# Side-chain substitutions in a minibinder against a DUF721 protein

The target was a DUF721 domain-containing protein from an Omnitrophica bacterium, and the sequence used may represent one domain of it. Its site comprised a leucine-rich helix near the amino terminus and a set of strands bearing both hydrophobic and positively charged side chains.

Target sequence: MPDSFKESLHNLLQKLEKQKSQWERILNAWNRIGEKFKDYAHPALFRKGVLVIDVDDSNWLYFLNLKKKELLEELNKILTFPEIKEIRLRVR

The starting design was an 84-residue minibinder that met this site with two helices.

Starting sequence: MSKKERLRVLYKEIRALEKEESRLWKLLMRYLEQIAEKIAHPSSRNSKEAVRLLAKAQRAFAKFAKVQYKLLAVEIEAVDVQNE

Computed backbone of the complex, before any changes:
């Protein structure tokens, strides 16, 4: 196999592993904040610095929107680097 | 169009994009499995096939990433409509 093939395959596998590792760090941080609302709000995806969180209903959506800045700061404090740039909430 | 109807359209698009994301993930995994088979049994033919399959895997990953980006954009739009 050419060296460029091995490098290209390695790069693809690293991209896949990086995406999985980043998600696992986000989920770990979420579990550590110990917030009671996490029974009603669940991380759905994280891409390009945006964390999307599914909430169970409109009342929780309103409540969490009020605390969104605090939540972002607490999560980034747990993360080695402030990876989260923005939190978006949606009712699912 | 009402807020409720706009959200319904956006959630329908989200479901379609999630389905395409899953399809592309499965396709990518299948290409990687085929590459592993070709690497495990080296030959001139298998080397050429592995290179061809890697190109397909790279294109599938690019499409997967585009779907993820579009999914994020539609989800943000749905949040913005919901908060109107």
């Amino acid at each position: 196999m050419p060296d460029s093939f091995k490098e290209s395959l390695h790069n693809l596998l690293q991209k896949l592993e990086k995406q999985k590792s980043q998600w696992e760090r986000i989920l770990n941080a979420w579990n550590r904040i110990g917030e009671k609302f996490k029974d009603y709000a669940h991380p759905a995806l994280f891409r390009k610095g945006v964390l999307v969180i599914d909430v169970d209903d409109s009342n929780w959506l309103y409540f969490l929107n009020l605390k969104k800045k605090e939540l972002l700061e607490e999560l980034n404090k747990i993360l080695t680097f402030p990876e989260i740039k923005e939190i978006r909430l949606r009712v699912r | 169009m009402s807020k409720k109807e706009r959200l319904r359209v956006l959630y329908k698009e989200i479901r379609a994009l999630e389905k395409e994301e899953s399809r592309l993930w499965k396709l990518l995994m299948r290409y990687l499995e085929q590459i592993a088979e070709k690497i495990a049994h080296p030959s001139s033919r298998n080397s050429k096939e592995a290179v061809r399959l890697l190109a397909k895997a790279q294109r599938a990953f690019a499409k997967f990433a585009k779907v993820q980006y579009k999914l994020l954009a539609v989800e943000i739009e749905a949040v913005d409509v919901q908060n109107e």

All structures and effects described here were computed rather than measured, and real binding may differ. Each step altered the working design, the best binder up to that point, and was compared with it.

## Step 1: F61I

Binder Phe61, in the second helix, lay against target Leu12, Lys15 and Leu16. Of the working design and the F61I variant, the better predicted binder was the working design. The variant could not be placed on the target with confidence, suggesting that the aromatic ring helped to seat the binder. Phe61 was kept.

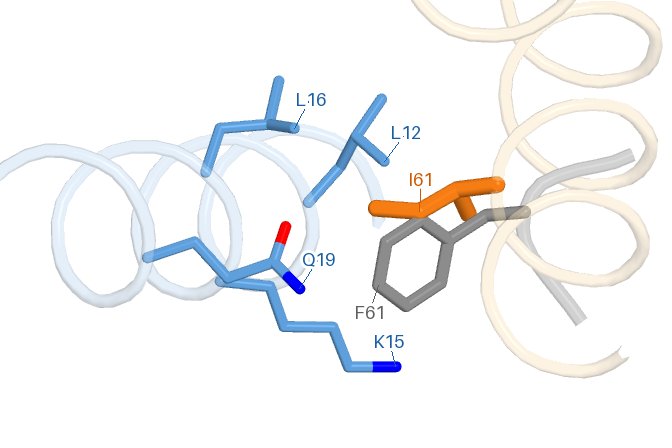
F61I is shown with the old side chain in gray, the new one in orange and target Leu12, Lys15, Leu16 and Gln19 in blue. Each close-up shows one of several predicted models, with close polar atoms joined by dashes; the description keeps to bonds found in a majority of the models.

## Step 2: L71D and L72F

Further along that helix, Leu71 grazed target Leu45, while Leu72 rested on target Arg47 and Val50. As a result of L71D and L72F, predicted affinity was gained, and both were carried forward. Asp71 remained peripheral, whereas Phe72 kept the leucine's contacts and added target Leu45. The ring may have covered the strands more fully, although neither substitution was tested alone.

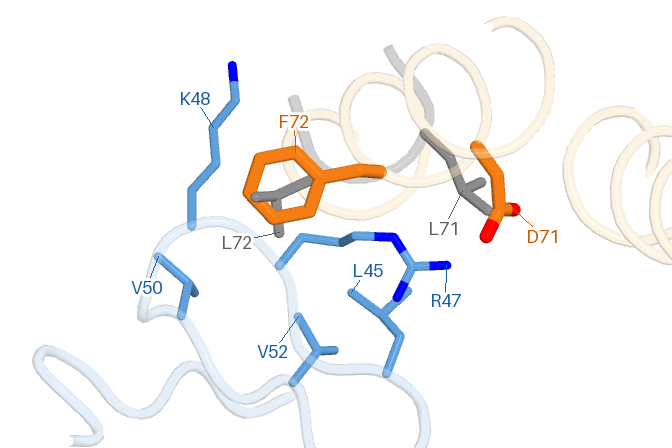
L72F and L71D are shown with target Leu45, Arg47, Lys48, Val50 and Val52.

## Step 3: S47W

Binder Ser47, early in the second helix, touched target Met1. S47W seemed to leave modelled affinity intact and was not adopted. Tryptophan still met Met1, which gained a contact with binder Ile39 but lost one with binder Ala50. The extra bulk apparently just redistributed the packing.

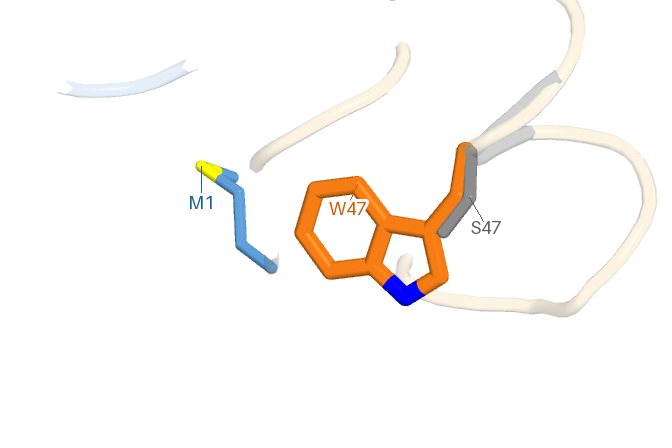
S47W is shown beside target Met1.

## Step 4: F61V

F61V removed the ring spanning target Leu12, Lys15 and Leu16. The computed change in binding was a decrease, so Phe61 stayed. Valine reached only Leu12, and binder Trp25 also lost its hold on target Leu16. A short, branched side chain probably could not cover this stretch of helix, despite being hydrophobic.

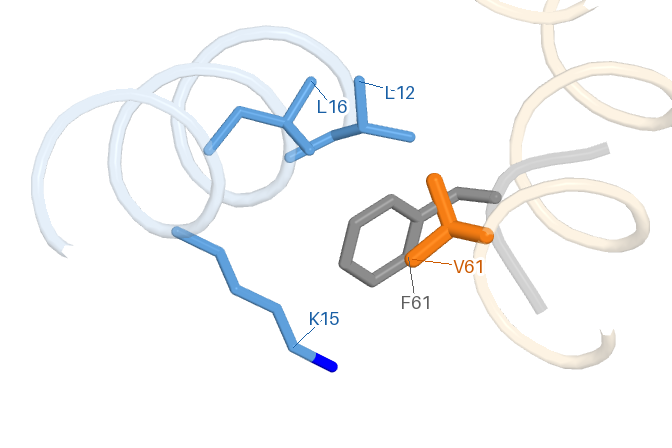
F61V is shown with target Leu12, Lys15 and Leu16.

## Step 5: L54V

Binder Leu54, in the second helix, nestled among target Phe5, Ser8 and Leu9. With L54V, expected affinity declined from that of the working design, and leucine was retained. Valine touched only Phe5. Being one carbon shorter, it probably lacked the necessary reach, and it is also less favorable in helices.

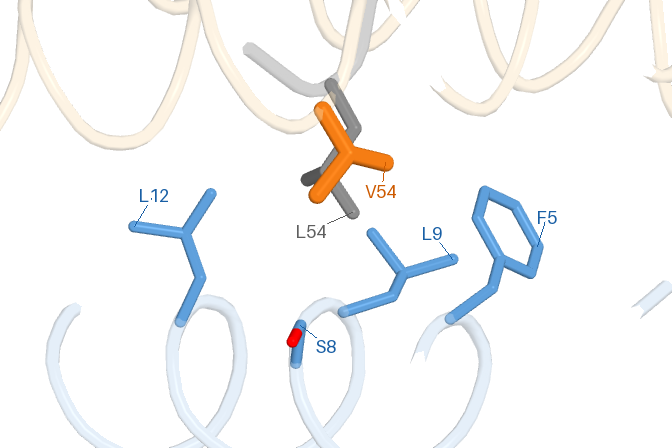
L54V is shown with target Phe5, Ser8, Leu9 and Leu12.

## Step 6: Y69D

Binder Tyr69, in the second helix, leaned on target Lys48. Engineered into the working design, Y69D tightened predicted binding and was adopted. Aspartate formed salt bridges with target Arg47 and Lys48, suggesting that a negative charge suited this basic patch better than an aromatic ring did.

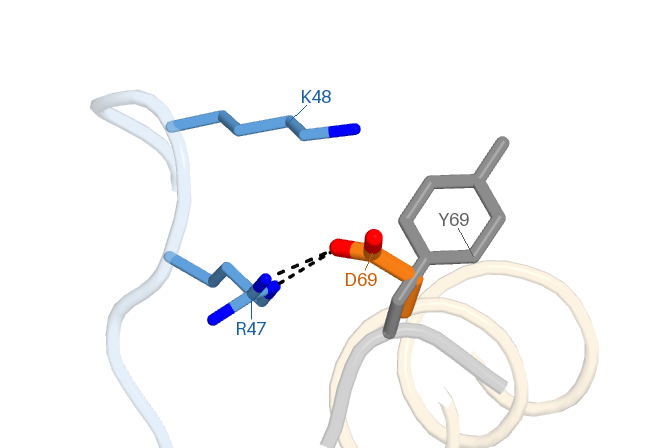
Y69D is shown with target Arg47 and Lys48.

## Step 7: A50F and F61V

A50F enlarged a second-helix residue touching target Met1 and Phe5, while F61V shortened the one against target Leu12, Lys15 and Leu16. Of the two designs, the working design was predicted to bind better, and it stood. The variant shifted on the target, leaving Phe50 without a steady partner and Val61 against target Ser8 and Leu12. F61V had already been unfavorable alone, so the effect of A50F remained uncertain.

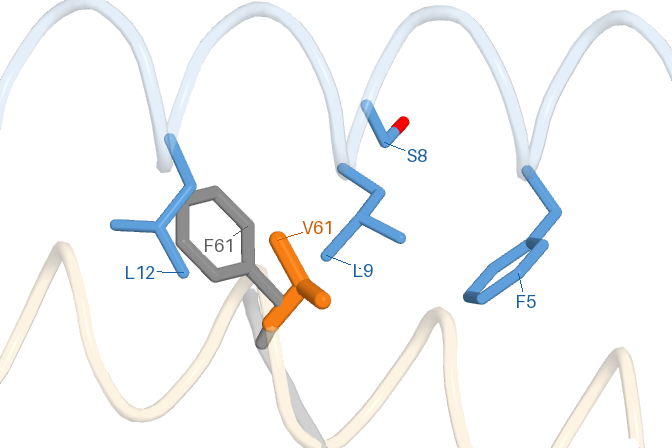
F61V is shown with target Phe5, Ser8, Leu9 and Leu12, the old binder being laid onto the new pose.

## Step 8: D71R

Binder Asp71 only brushed target Leu45. With the charge reversal D71R, computed affinity was gained, and arginine entered the working design. It too scarcely reached Leu45. Elsewhere, binder Phe72 exchanged target Lys48 for Val52, but the contacts offered no clear explanation for the gain.

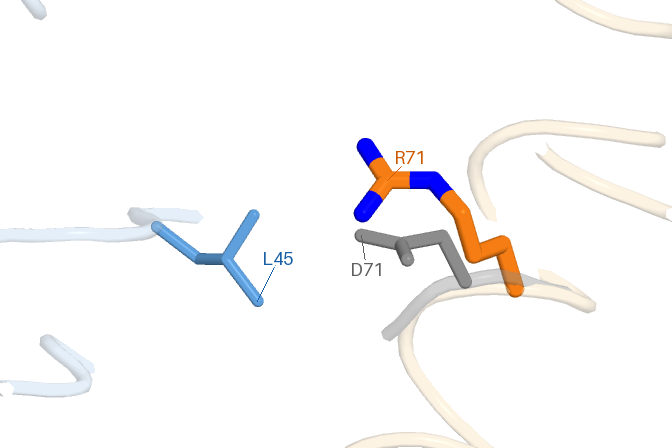
D71R is shown beside target Leu45.

## Step 9: D80E

Binder Asp80, near the end of the second helix, formed a salt bridge with target Arg88. D80E seemed to diminish predicted affinity and was set aside. Glutamate kept the bridge, but binder Val51 lost target Phe5 and binder Phe72 lost target Val52. Accommodating the longer side chain may have disturbed packing elsewhere.

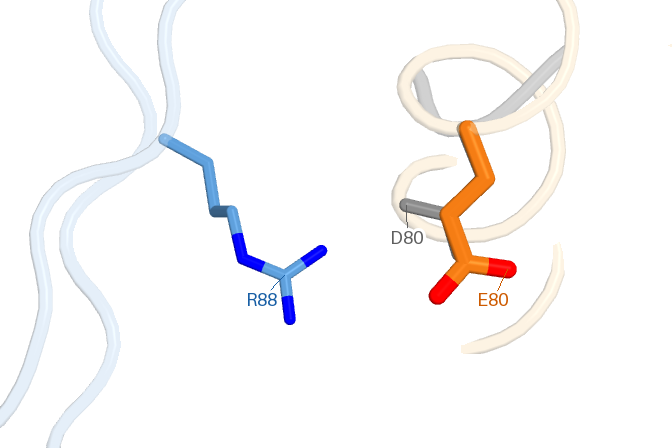
D80E is shown beside target Arg88.

## Step 10: I35W and D69T

Binder Ile35, in the first helix, skimmed target Phe5 and Leu9, while Asp69 paired with target Arg47 and Lys48. The predicted change in binding for I35W with D69T was a large decrease, and neither was kept. No reliable arrangement of the complex emerged. Crowding by tryptophan, loss of the negative charge, or both could have been responsible.

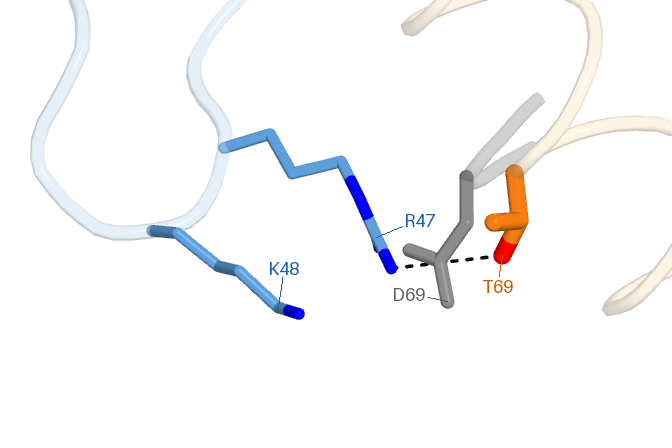
D69T is shown with target Arg47 and Lys48.

## Step 11: F64W and F72M

In the binder's second helix, Phe64 hardly reached target Gln19, whereas Phe72 covered target Leu45, Arg47, Val50 and Val52. With F64W and F72M, modelled affinity improved over the working design, and both were adopted.

Trp64 now lay against target Gln19, and Met72 retained Leu45 and Arg47. Binder Asp69 lost its bridge to target Lys48 but gained a backbone hydrogen bond with Arg47, while binder Ala73 and Ile76 picked up target Arg47 and Leu45, respectively. The larger ring may have supplied reach while flexible methionine let its neighbors settle closer, but their contributions were not separated.

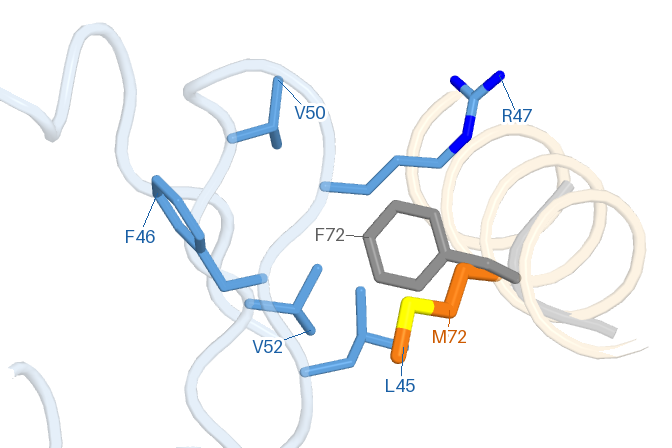
F72M is shown with target Leu45, Phe46, Arg47, Val50 and Val52.

## Step 12: V79W

Binder Val79, late in the second helix, sat against target Arg88 and Arg90. Introduced into the working design, V79W greatly loosened predicted binding and was rejected. Tryptophan kept only Arg88, and target Arg47 lost its backbone hydrogen bond with binder Asp69 and its contact with binder Ala73. The bulky ring probably changed how the helix lay across the strands.

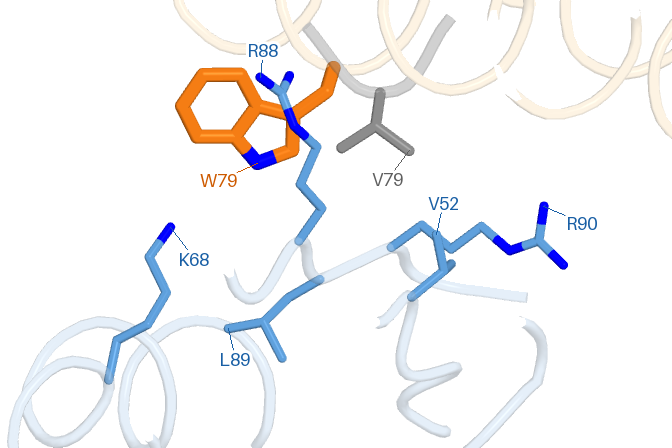
V79W is shown with target Val52, Lys68, Arg88, Leu89 and Arg90.

## Step 13: Q68S

Binder Gln68, in the second helix, by now made only glancing contact with target Gln19. Of the working design and the Q68S variant, neither was the clearly better predicted binder, so glutamine stayed. Serine had no consistent target contact, suggesting that this position contributed little at this stage.

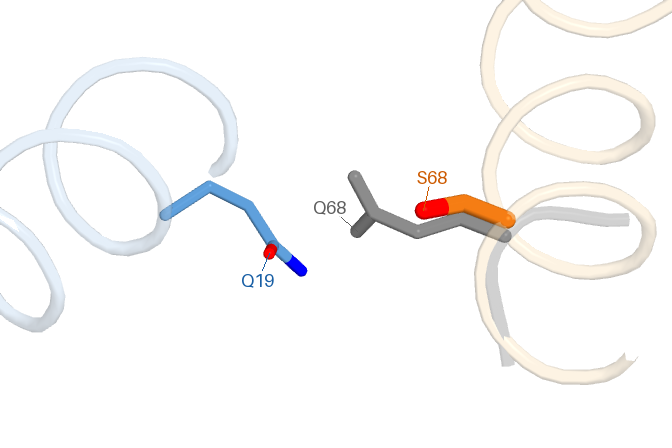
Q68S is shown beside target Gln19.

## Step 14: D69E and M72S

Binder Asp69 held target Arg47 through a salt bridge and a backbone hydrogen bond, and Met72 lay over target Leu45 and Arg47. As a result of D69E and M72S, much predicted affinity was lost, and both were discarded. Glutamate kept the bridge without the hydrogen bond, and serine no longer reached Leu45. Either altered geometry or reduced hydrophobic cover could have contributed.

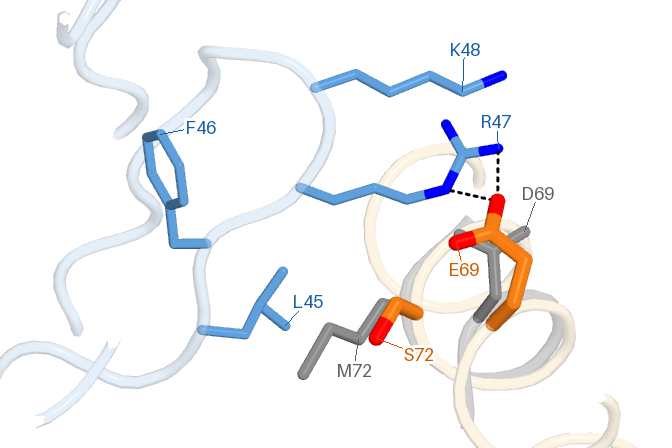
M72S and D69E are shown with target Leu45, Phe46, Arg47 and Lys48.

## Step 15: I39E and E75D

Binder Ile39, in the first helix, rested on target Phe5, while Glu75, in the second, touched target Leu45 and bridged to Arg90. I39E with E75D appeared to diminish computed affinity, and the pair was dropped. Asp75 preserved both interactions, but Glu39 only grazed Phe5. A charge beside that aromatic ring was a plausible cause, though it was not tested separately.

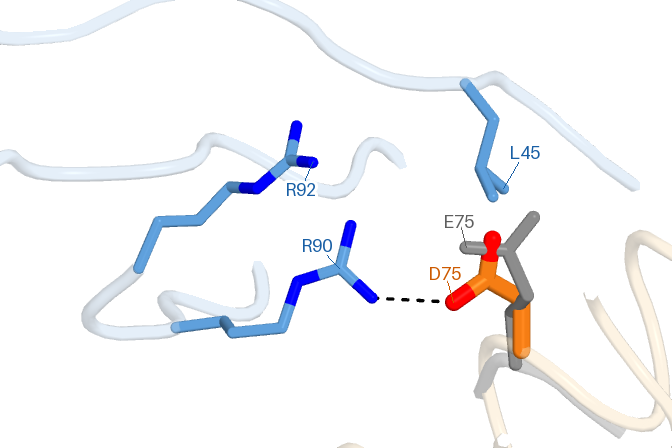
E75D is shown with target Leu45, Arg90 and Arg92.

## Step 16: S47L and V79Q

Binder Ser47 met target Met1, and Val79 met target Arg88 and Arg90. The expected change in binding for S47L with V79Q was a large decrease, so neither was retained. Leu47 touched target Met1 and Pro2, while Gln79 hydrogen-bonded to Arg88 but lost Arg90. Since position 47 had tolerated tryptophan and position 79 had not, V79Q was the likelier, though unproven, cause.

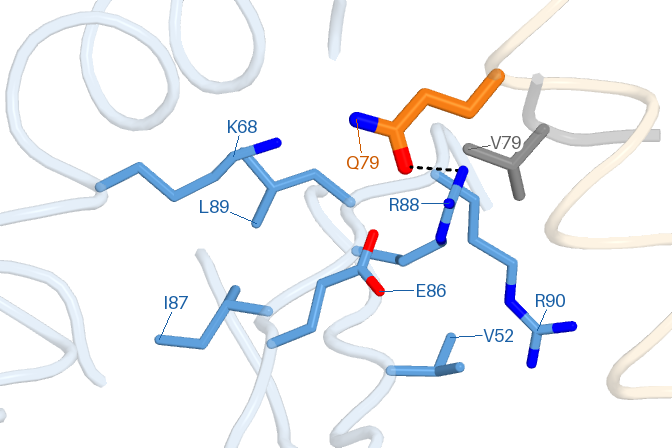
V79Q is shown with nearby target residues, including Val52, Arg88, Leu89 and Arg90.

## Step 17: L54Q and Q68S

Binder Leu54 contacted target Phe5, Ser8 and Leu9, while Gln68 brushed target Gln19. With L54Q and Q68S, predicted affinity declined, and the working design stood. Gln54 kept the leucine's partners, and Ser68 had no steady one. Because Q68S alone had made little difference, the loss probably came from placing a polar amide against a largely hydrophobic patch.

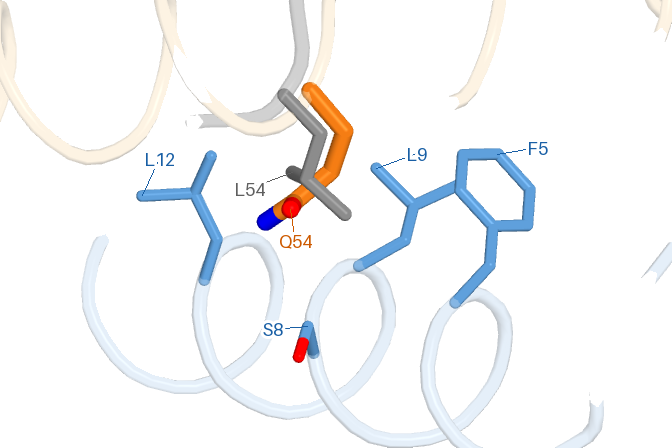
L54Q is shown with target Phe5, Ser8, Leu9 and Leu12.

## The resulting design: F64W, Y69D, L71R and L72M

The best design overall was the one formed in step 11. It was predicted to bind far better than the starting design, and its interface was modelled with confidence.

Final sequence: MSKKERLRVLYKEIRALEKEESRLWKLLMRYLEQIAEKIAHPSSRNSKEAVRLLAKAQRAFAKWAKVQDKRMAVEIEAVDVQNE

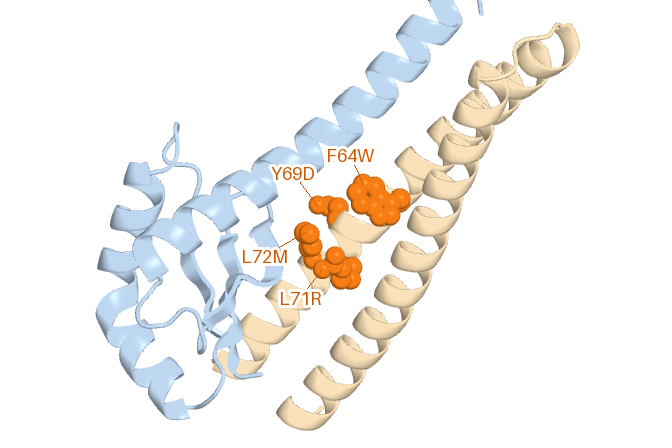
The final complex is shown with the target in pale blue, the binder in pale orange and the side chains that differ from the start as orange spheres.

## What the target asks of a binder

Along the target helix, the predictions favored hydrophobic side chains with sufficient reach: binder Leu54 against target Phe5, Ser8 and Leu9, and binder Phe61 against target Leu12, Lys15 and Leu16. Binder Trp64, against target Gln19, was favored jointly with binder Met72, against target Leu45 and Arg47.

Across the strands, they favored acidic residues facing the target's arginines, with binder Asp69, Glu75 and Asp80 paired with Arg47, Arg90 and Arg88, respectively, and a compact valine at binder position 79. Arginine was preferred to aspartate at binder position 71 for no evident reason, while positions 47 and 68 each tolerated a substitution.

The predictions argued against smaller side chains at binder positions 54 and 61, a polar one at 54, bulk at 79 and a longer acid at 80. Paired substitutions also cautioned, less conclusively, against bulk at 35, negative charge at 39, replacement of Asp69 and polar residues at 72 or 79.